# Nanobody substitutions against a Micrococcales HTH arsR-type domain-containing protein

Target sequence: MDTVRIVDLTAIFAALANPKRRRILASLREPERHYQPNPGIDMREMGVCVSQVSAHLGVSAATASQFLAQLRDVGLLTSQRIGKFTYYQRNDQQVQAVADAVQSSI

Starting nanobody, numbered sequentially along the chain: QVQLVESGGGLVQPGGSLRLSCAASRSLSSMVYIGWYRQAPGKERESVASHVRGRPIRYADSVKGRFTISRDNAKNTVYLQMNSLKPEDTAVYYCTTIEEGEDEKSWGQGTQVTVSS

Computed backbone of the complex, before any changes:
Amino acid sequence: MDTVRIVDLTAIFAALANPKRRRILASLREPERHYQPNPGIDMREMGVCVSQVSAHLGVSAATASQFLAQLRDVGLLTSQRIGKFTYYQRNDQQVQAVADAVQSSI
Amino acid sequence: QVQLVESGGGLVQPGGSLRLSCAASRSLSSMVYIGWYRQAPGKERESVASHVRGRPIRYADSVKGRFTISRDNAKNTVYLQMNSLKPEDTAVYYCTTIEEGEDEKSWGQGTQVTVSS
């Protein structure tokens, strides 16, 4: 069962201080509207991999990988390796926890 | 490659319950993905329930609150408990997995579930 991570607002704000990283997070609410699917992978089940994000944002694979790691490291995304690719999915519970912490703590 | 065998399908009245079983030929602990799909006549195969390792269990909106995926690691068996069945649930149900190191789903042969009024 996925869980809410401890909310470190400084780390969260740093992770979100980039419009492209926020665009990744927003797009993953409905990935089928924003990303080209990989054969045999249902994006609603699995999320998206680095190459899909790279294509969506028009950035290098290295930049997309960095952005995804930054969001994952603060719990806003989860990841799972499937074959040779890692798939990232939005963590809605953590996004809500961040919203709650902002409302209650600042 | 893993072999998957579903069982437990059958004919049931609306409002009834069934538990589907899926026996796997390899350890469930090696699976990064376990799911149940269904296909009604003339329709595309659709995801019903799925569990990606390290993530919350996901259910299709049409079955949420009525269906429950579970597993018994000692028996290498995945289950789908289906409650409050409706005629719209009539379909062939498929168990599917992705093993660690694999990049595509393995599928069972399916089991028929018929909910008749």

All structures and binding effects reported here were computed rather than measured.

## The CDR loops around target Glu45 and Gln80

The first design was V32A/S50D/E102D. Binder Val32 had rested against target Gln80 and Ile82, Ser50 against target Glu45, and Glu102 had shared a backbone hydrogen bond with target Gly83. Under these substitutions, the predicted interface became far weaker than in the reference, at this point the starting nanobody. No reliable pose emerged. Asp50 may have repelled Glu45, but its effect was not isolated.

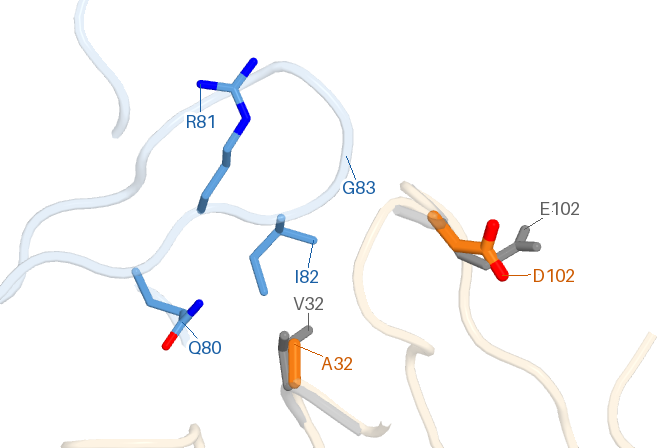
E102D and V32A on the reference pose near target Gln80, Ile82 and Gly83, with old side chains gray, new ones orange and target residues blue. These views use one predicted model apiece and draw its polar contacts as dashes; a bond that most other predictions lack is treated as absent in the text.

Y33S replaced a CDR1 tyrosine that hydrogen-bonded to target Glu45 and packed against Glu45 and Met46. The mutant's predicted binding was greatly diminished, and it could not be placed with confidence. Serine kept a hydroxyl, but probably lacked the reach and surface of the ring.

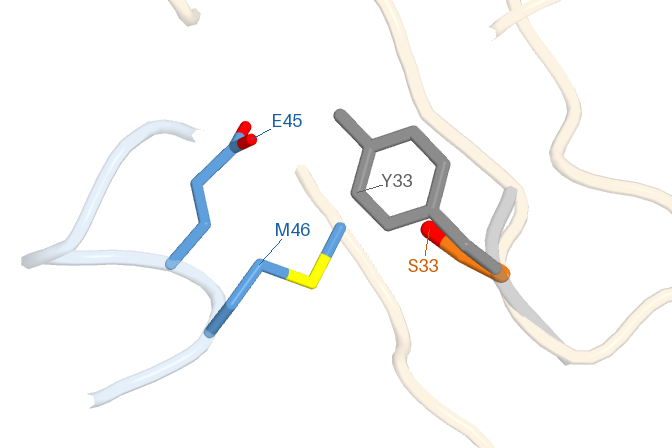
Y33S on the reference pose, beside target Glu45 and Met46.

M31F/Y33R/D103V changed the same tyrosine, along with Met31, which had no consistent contact, and Asp103, which grazed target Ile82 and Gly83. The model indicated a much weaker interface, with no dependable pose. Losing the ring was a plausible cause, though any of the substitutions could have contributed.

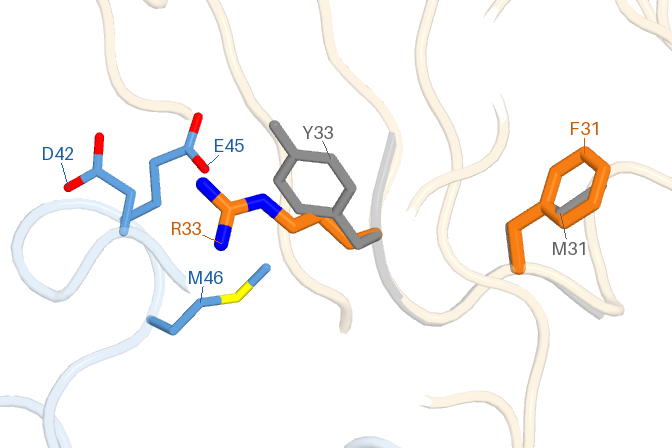
Y33R and M31F on the reference pose, near target Asp42, Glu45 and Met46.

Y33K put a lone positive charge where the tyrosine met target Glu45 and Met46. Predicted affinity was far lower than the reference's, and the binding mode was unresolved. Possible pairing with Glu45 apparently could not replace aromatic packing.

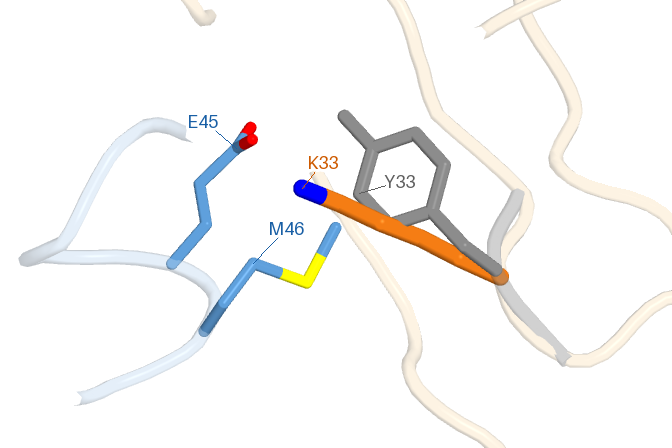
Y33K on the reference pose, beside target Glu45 and Met46.

V52P altered a CDR2 valine that lay against target Gln80. The affinity prediction showed a steep decline, without a credible pose. Proline restricts the backbone and lacks an amide hydrogen, so it may have distorted the loop.

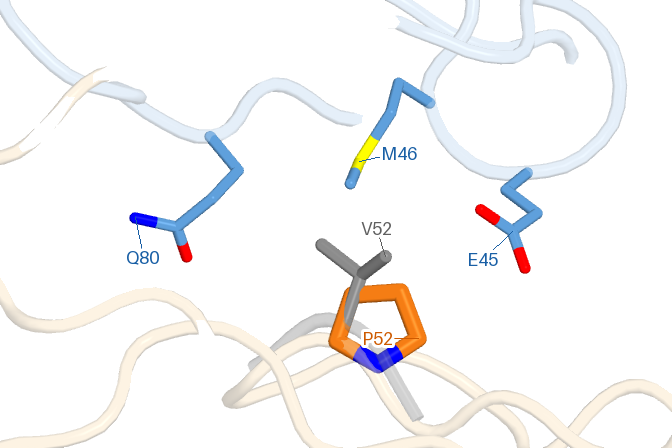
V52P on the reference pose, near target Glu45, Met46 and Gln80.

R55K replaced an arginine that hydrogen-bonded to target Thr78 and the backbones of Glu45, Met46 and Tyr87, and packed against Gln89. The binder ended up with far worse predicted binding and an uncertain placement. Since lysine retained the charge, the arginine's value probably lay in its broad, hydrogen-bonding guanidinium group.

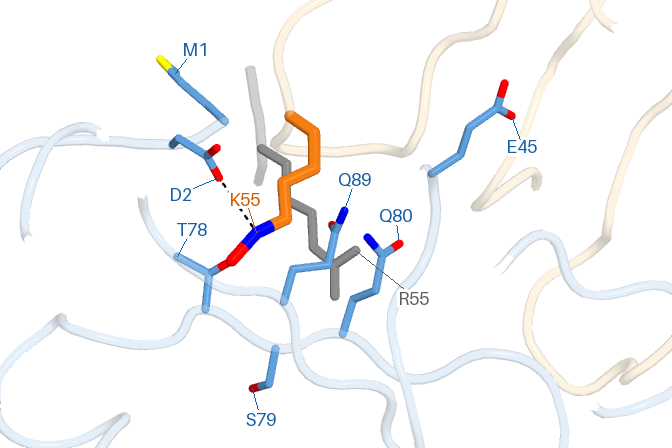
R55K among target Asp2, Glu45, Thr78 and Gln89.

## CDR3 and the neighboring loops

E104R reversed the charge of a CDR3 residue with no persistent target contact. Under E104R, the computed interface became stronger, and this design became the reference. Arg104 made no lasting contact either; binder Val52 gained packing with target Met46, while binder Pro56 lost it with target Asp2. The contacts did not explain the gain, though a less negative loop may have suited the target's Asp42 and Glu45.

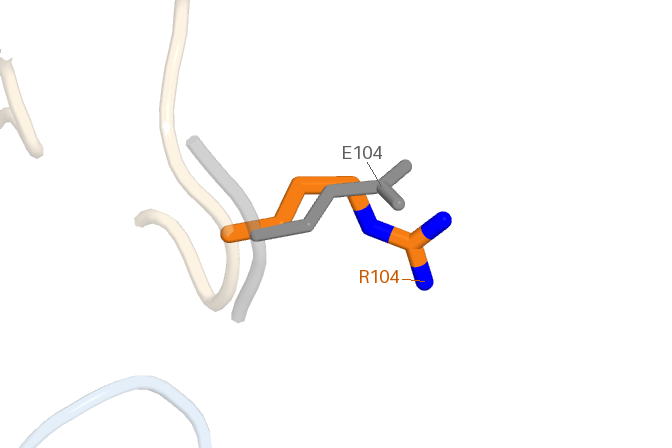
E104R, with no target residue close enough to be drawn.

Y33K/R53S/G54L changed the tyrosine at target Glu45 and Met46, an arginine whose backbone bonded to target Gln80, and a glycine that brushed target Met1 and Thr3. Predicted binding was sharply diminished, with no trustworthy pose. Y33K had already been damaging alone, so little could be learned about the other two.

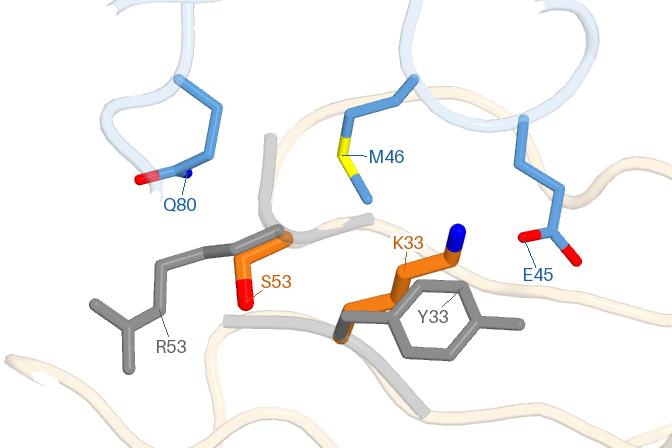
Y33K and R53S on the reference pose, near target Glu45, Met46 and Gln80.

K105L replaced a lysine that formed a salt bridge with target Glu45 and a hydrogen bond to the Gly40 backbone. The model had it greatly weakening the interface and gave no firm pose. Leucine could make neither side-chain interaction, which likely mattered in this background.

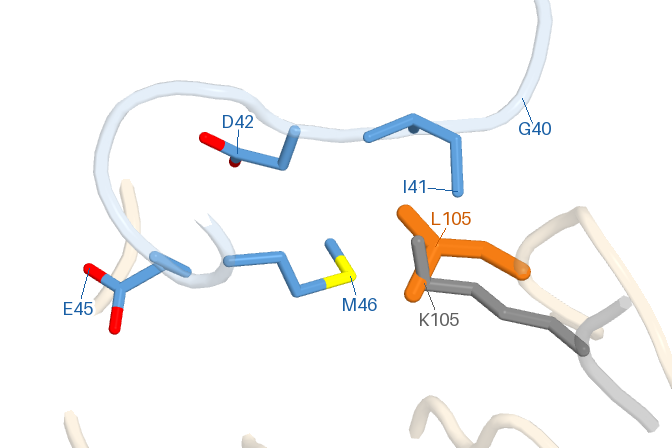
K105L near target Gly40, Glu45 and Met46.

Y33F/P56N/K105L combined that substitution with changes to Tyr33, which bonded to target Glu45, and Pro56, which only skimmed target Thr3 and Gln93. Predicted affinity was higher, and the design became the reference.

Phe33 kept the packing against target Glu45 and Met46. Leu105 packed against Met46 and shared a backbone hydrogen bond with Gly40, while Asn56 engaged the target's N-terminus, touching Met1 and bonding to Asp2. Binder Tyr37 switched its hydrogen bond from Glu45 to Asp42, Ser50 gained one to Glu45, and Val32 lost its packing. Leu105 therefore seemed to depend on one or both companion substitutions, and none could be credited alone.

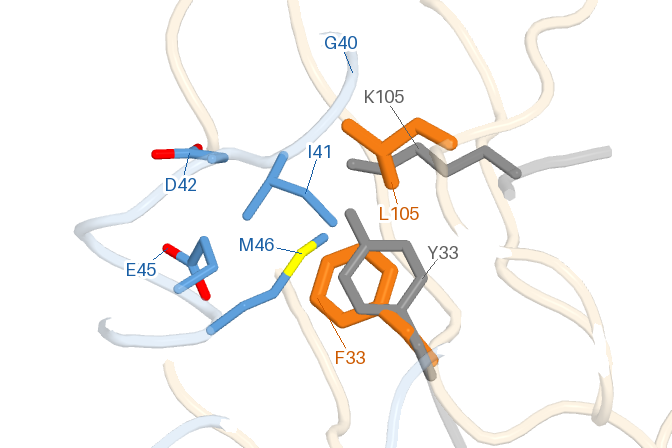
K105L and Y33F around target Gly40, Glu45 and Met46.

## The Met46 surface and the target's N-terminus

V52T put a hydroxyl in place of a methyl on the valine touching target Gln80. The affinity prediction declined from the reference. Thr52 scarcely reached Gln80, and binder Arg55 and Asn56 lost contacts with target Met1 and Asp2, although Arg55 gained a bond to the target's Ser79 backbone. A short polar side chain probably supported the loop less well.

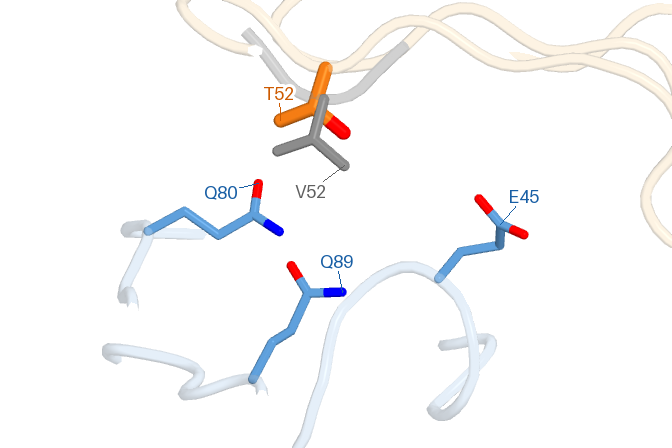
V52T near target Glu45, Gln80 and Gln89.

F33M exchanged the ring lying on target Glu45 and Met46 for a flexible chain. The binder was predicted to end up binding worse. Met33 only grazed Met46, and binder Arg55 and Asn56 lost contacts with target Met1. Hydrophobicity without a flat ring appeared insufficient.

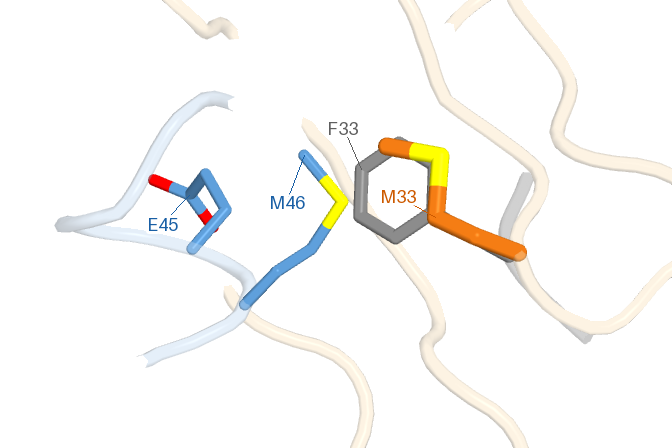
F33M beside target Glu45 and Met46.

D103M replaced an aspartate in faint contact with target Pro39, Ile41, Ile82 and Gly83. Under D103M, the modelled interface became far weaker, and no clear pose was found. Such light contacts did not explain the loss; the aspartate may have helped shape CDR3.

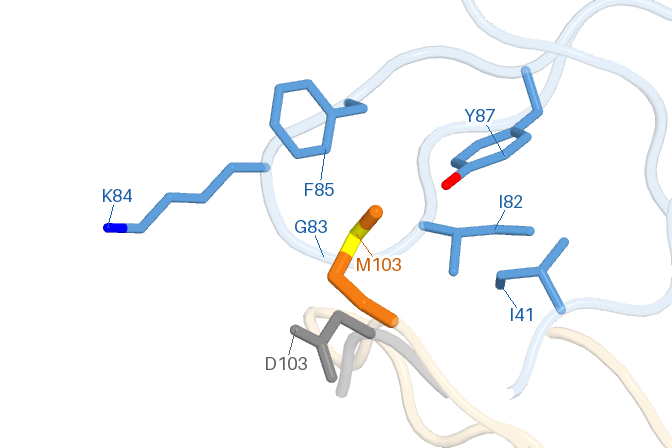
D103M on the reference pose, near target Ile41, Ile82 and Gly83.

L105K restored the original lysine where leucine packed against target Met46 and bonded through its backbone to Gly40. The mutant's computed binding was greatly diminished. The salt bridge to target Glu45 returned, as did earlier contacts of binder Val32 and Tyr37, but the leucine's contacts and Ser50's bond to Glu45 disappeared. With Phe33 and Asn56 present, the interface seemed to favor packing over ion pairing here, reversing the earlier preference.

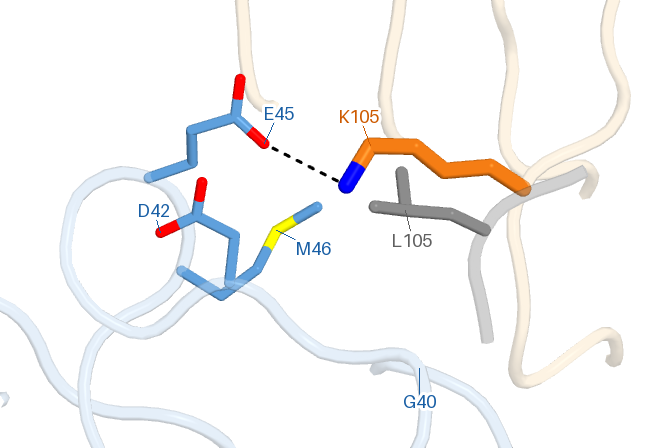
L105K near target Gly40, Glu45 and Met46.

## CDR2 and CDR1 between target Glu45 and Gln89

S50E/G54D/N56Y changed a serine bonded to target Glu45, a glycine bonded through its backbone to target Met1, and the asparagine holding target Met1 and Asp2. The model indicated a much weaker interface and no settled pose. New acids near Glu45 and Asp2 may have been repelled, but the effects could not be separated.

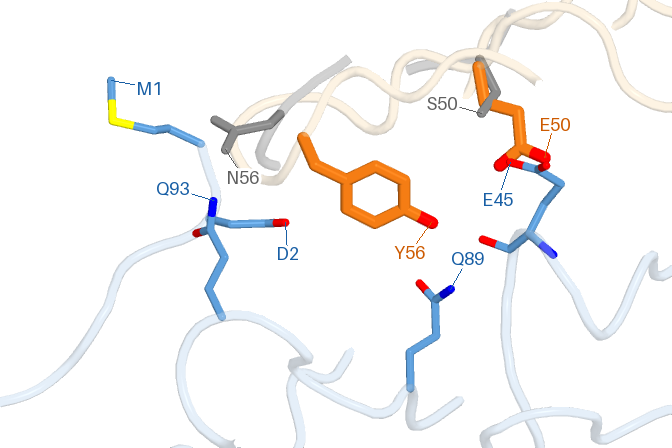
N56Y and S50E near target Met1, Asp2 and Glu45.

V52Q placed a longer, polar side chain at the contact with target Gln80. Predicted affinity was similar to that of the reference, which was retained. Gln52 bonded to the target's Glu45 backbone, while binder Gly54 and Arg55 lost backbone bonds to target Met1. The gain and losses may have cancelled.

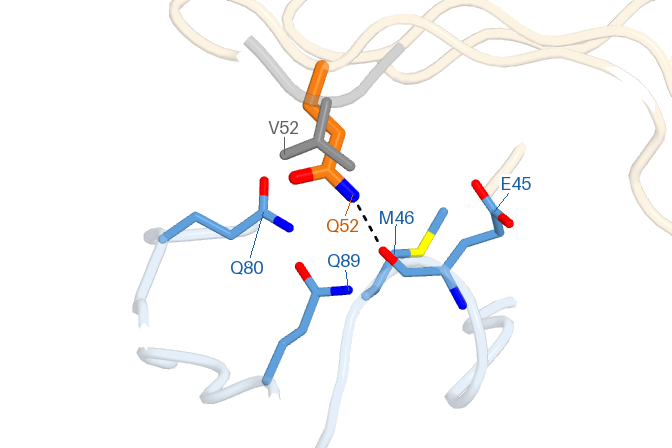
V52Q among target Glu45, Met46, Gln80 and Gln89.

V52L lengthened the same Gln80 contact while keeping it nonpolar. The affinity prediction showed a large improvement, making this design the reference. Leu52 packed against target Met46, Gln80 and Gln89. Binder Val32 regained Gln80, Arg55 bonded to the target's Arg90 backbone, and Asn56 added a bond to Asp2, although some contacts with Met1 and Arg55's bond to Gln89 were lost. Leucine probably filled space that valine and threonine could not reach, with a more suitable surface than glutamine.

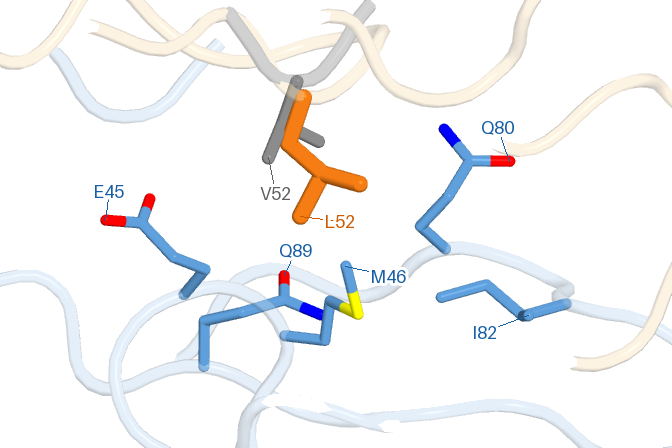
V52L among target Met46, Gln80 and Gln89.

F33H put a smaller, polar ring on target Glu45 and Met46. The binder ended up with far worse expected binding. His33 kept only the Met46 packing, while binder Val32, Leu52 and Arg55 lost contacts with target Gln80, Gln89 and Arg90, respectively. The larger benzene ring may have helped seat both loops.

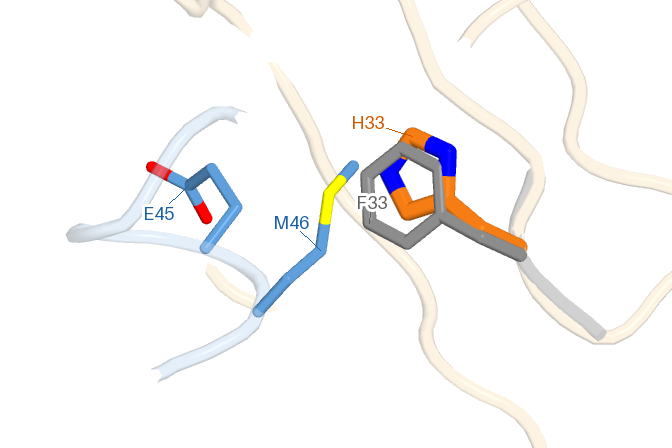
F33H beside target Glu45 and Met46.

## The final interface

The best design carried Y33F/V52L/P56N/E104R/K105L. It had a confidently modelled interface and was predicted to bind far better than the starting nanobody.

Final sequence: QVQLVESGGGLVQPGGSLRLSCAASRSLSSMVFIGWYRQAPGKERESVASHLRGRNIRYADSVKGRFTISRDNAKNTVYLQMNSLKPEDTAVYYCTTIEEGEDRLSWGQGTQVTVSS

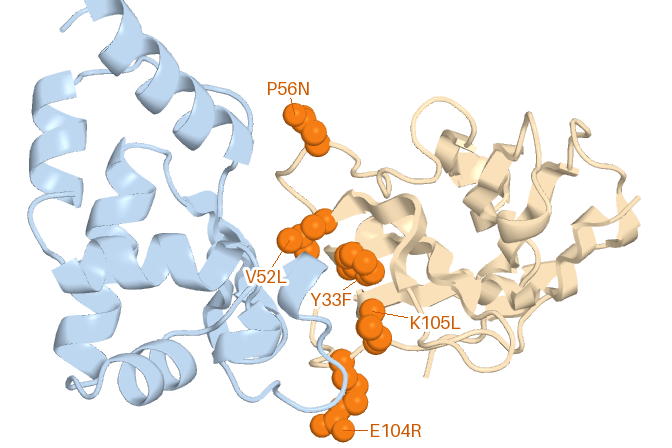
The final complex, with the target pale blue, the binder pale orange and side chains that differ from the start as orange spheres.

The predictions favored nonpolar packing around target Met46, supplied by binder Phe33, Leu52, Ile98 and Leu105. Position 33 did best with a six-membered aromatic ring, and position 52 with leucine's length and hydrophobicity. Leucine at 105 was favored only alongside Phe33 and Asn56; without them, lysine was preferred.

Around this patch, the target's acids were met by hydrogen-bond donors and positive charges: Glu45 by binder Ser47, Ser50 and Arg58, Asp42 by Tyr37, and Asp2 by Arg55 and Asn56. Arg55 also bonded to target Thr78 and the Arg90 backbone. In CDR3, arginine was favored over glutamate at 104 and finally rested against target Pro39 and Gly40.

The predictions argued against serine, lysine, methionine or histidine at 33, proline or threonine at 52, lysine at 55, and methionine in place of Asp103. Acids at 50 or 54 also looked unfavorable, but were tested only in combination with other substitutions.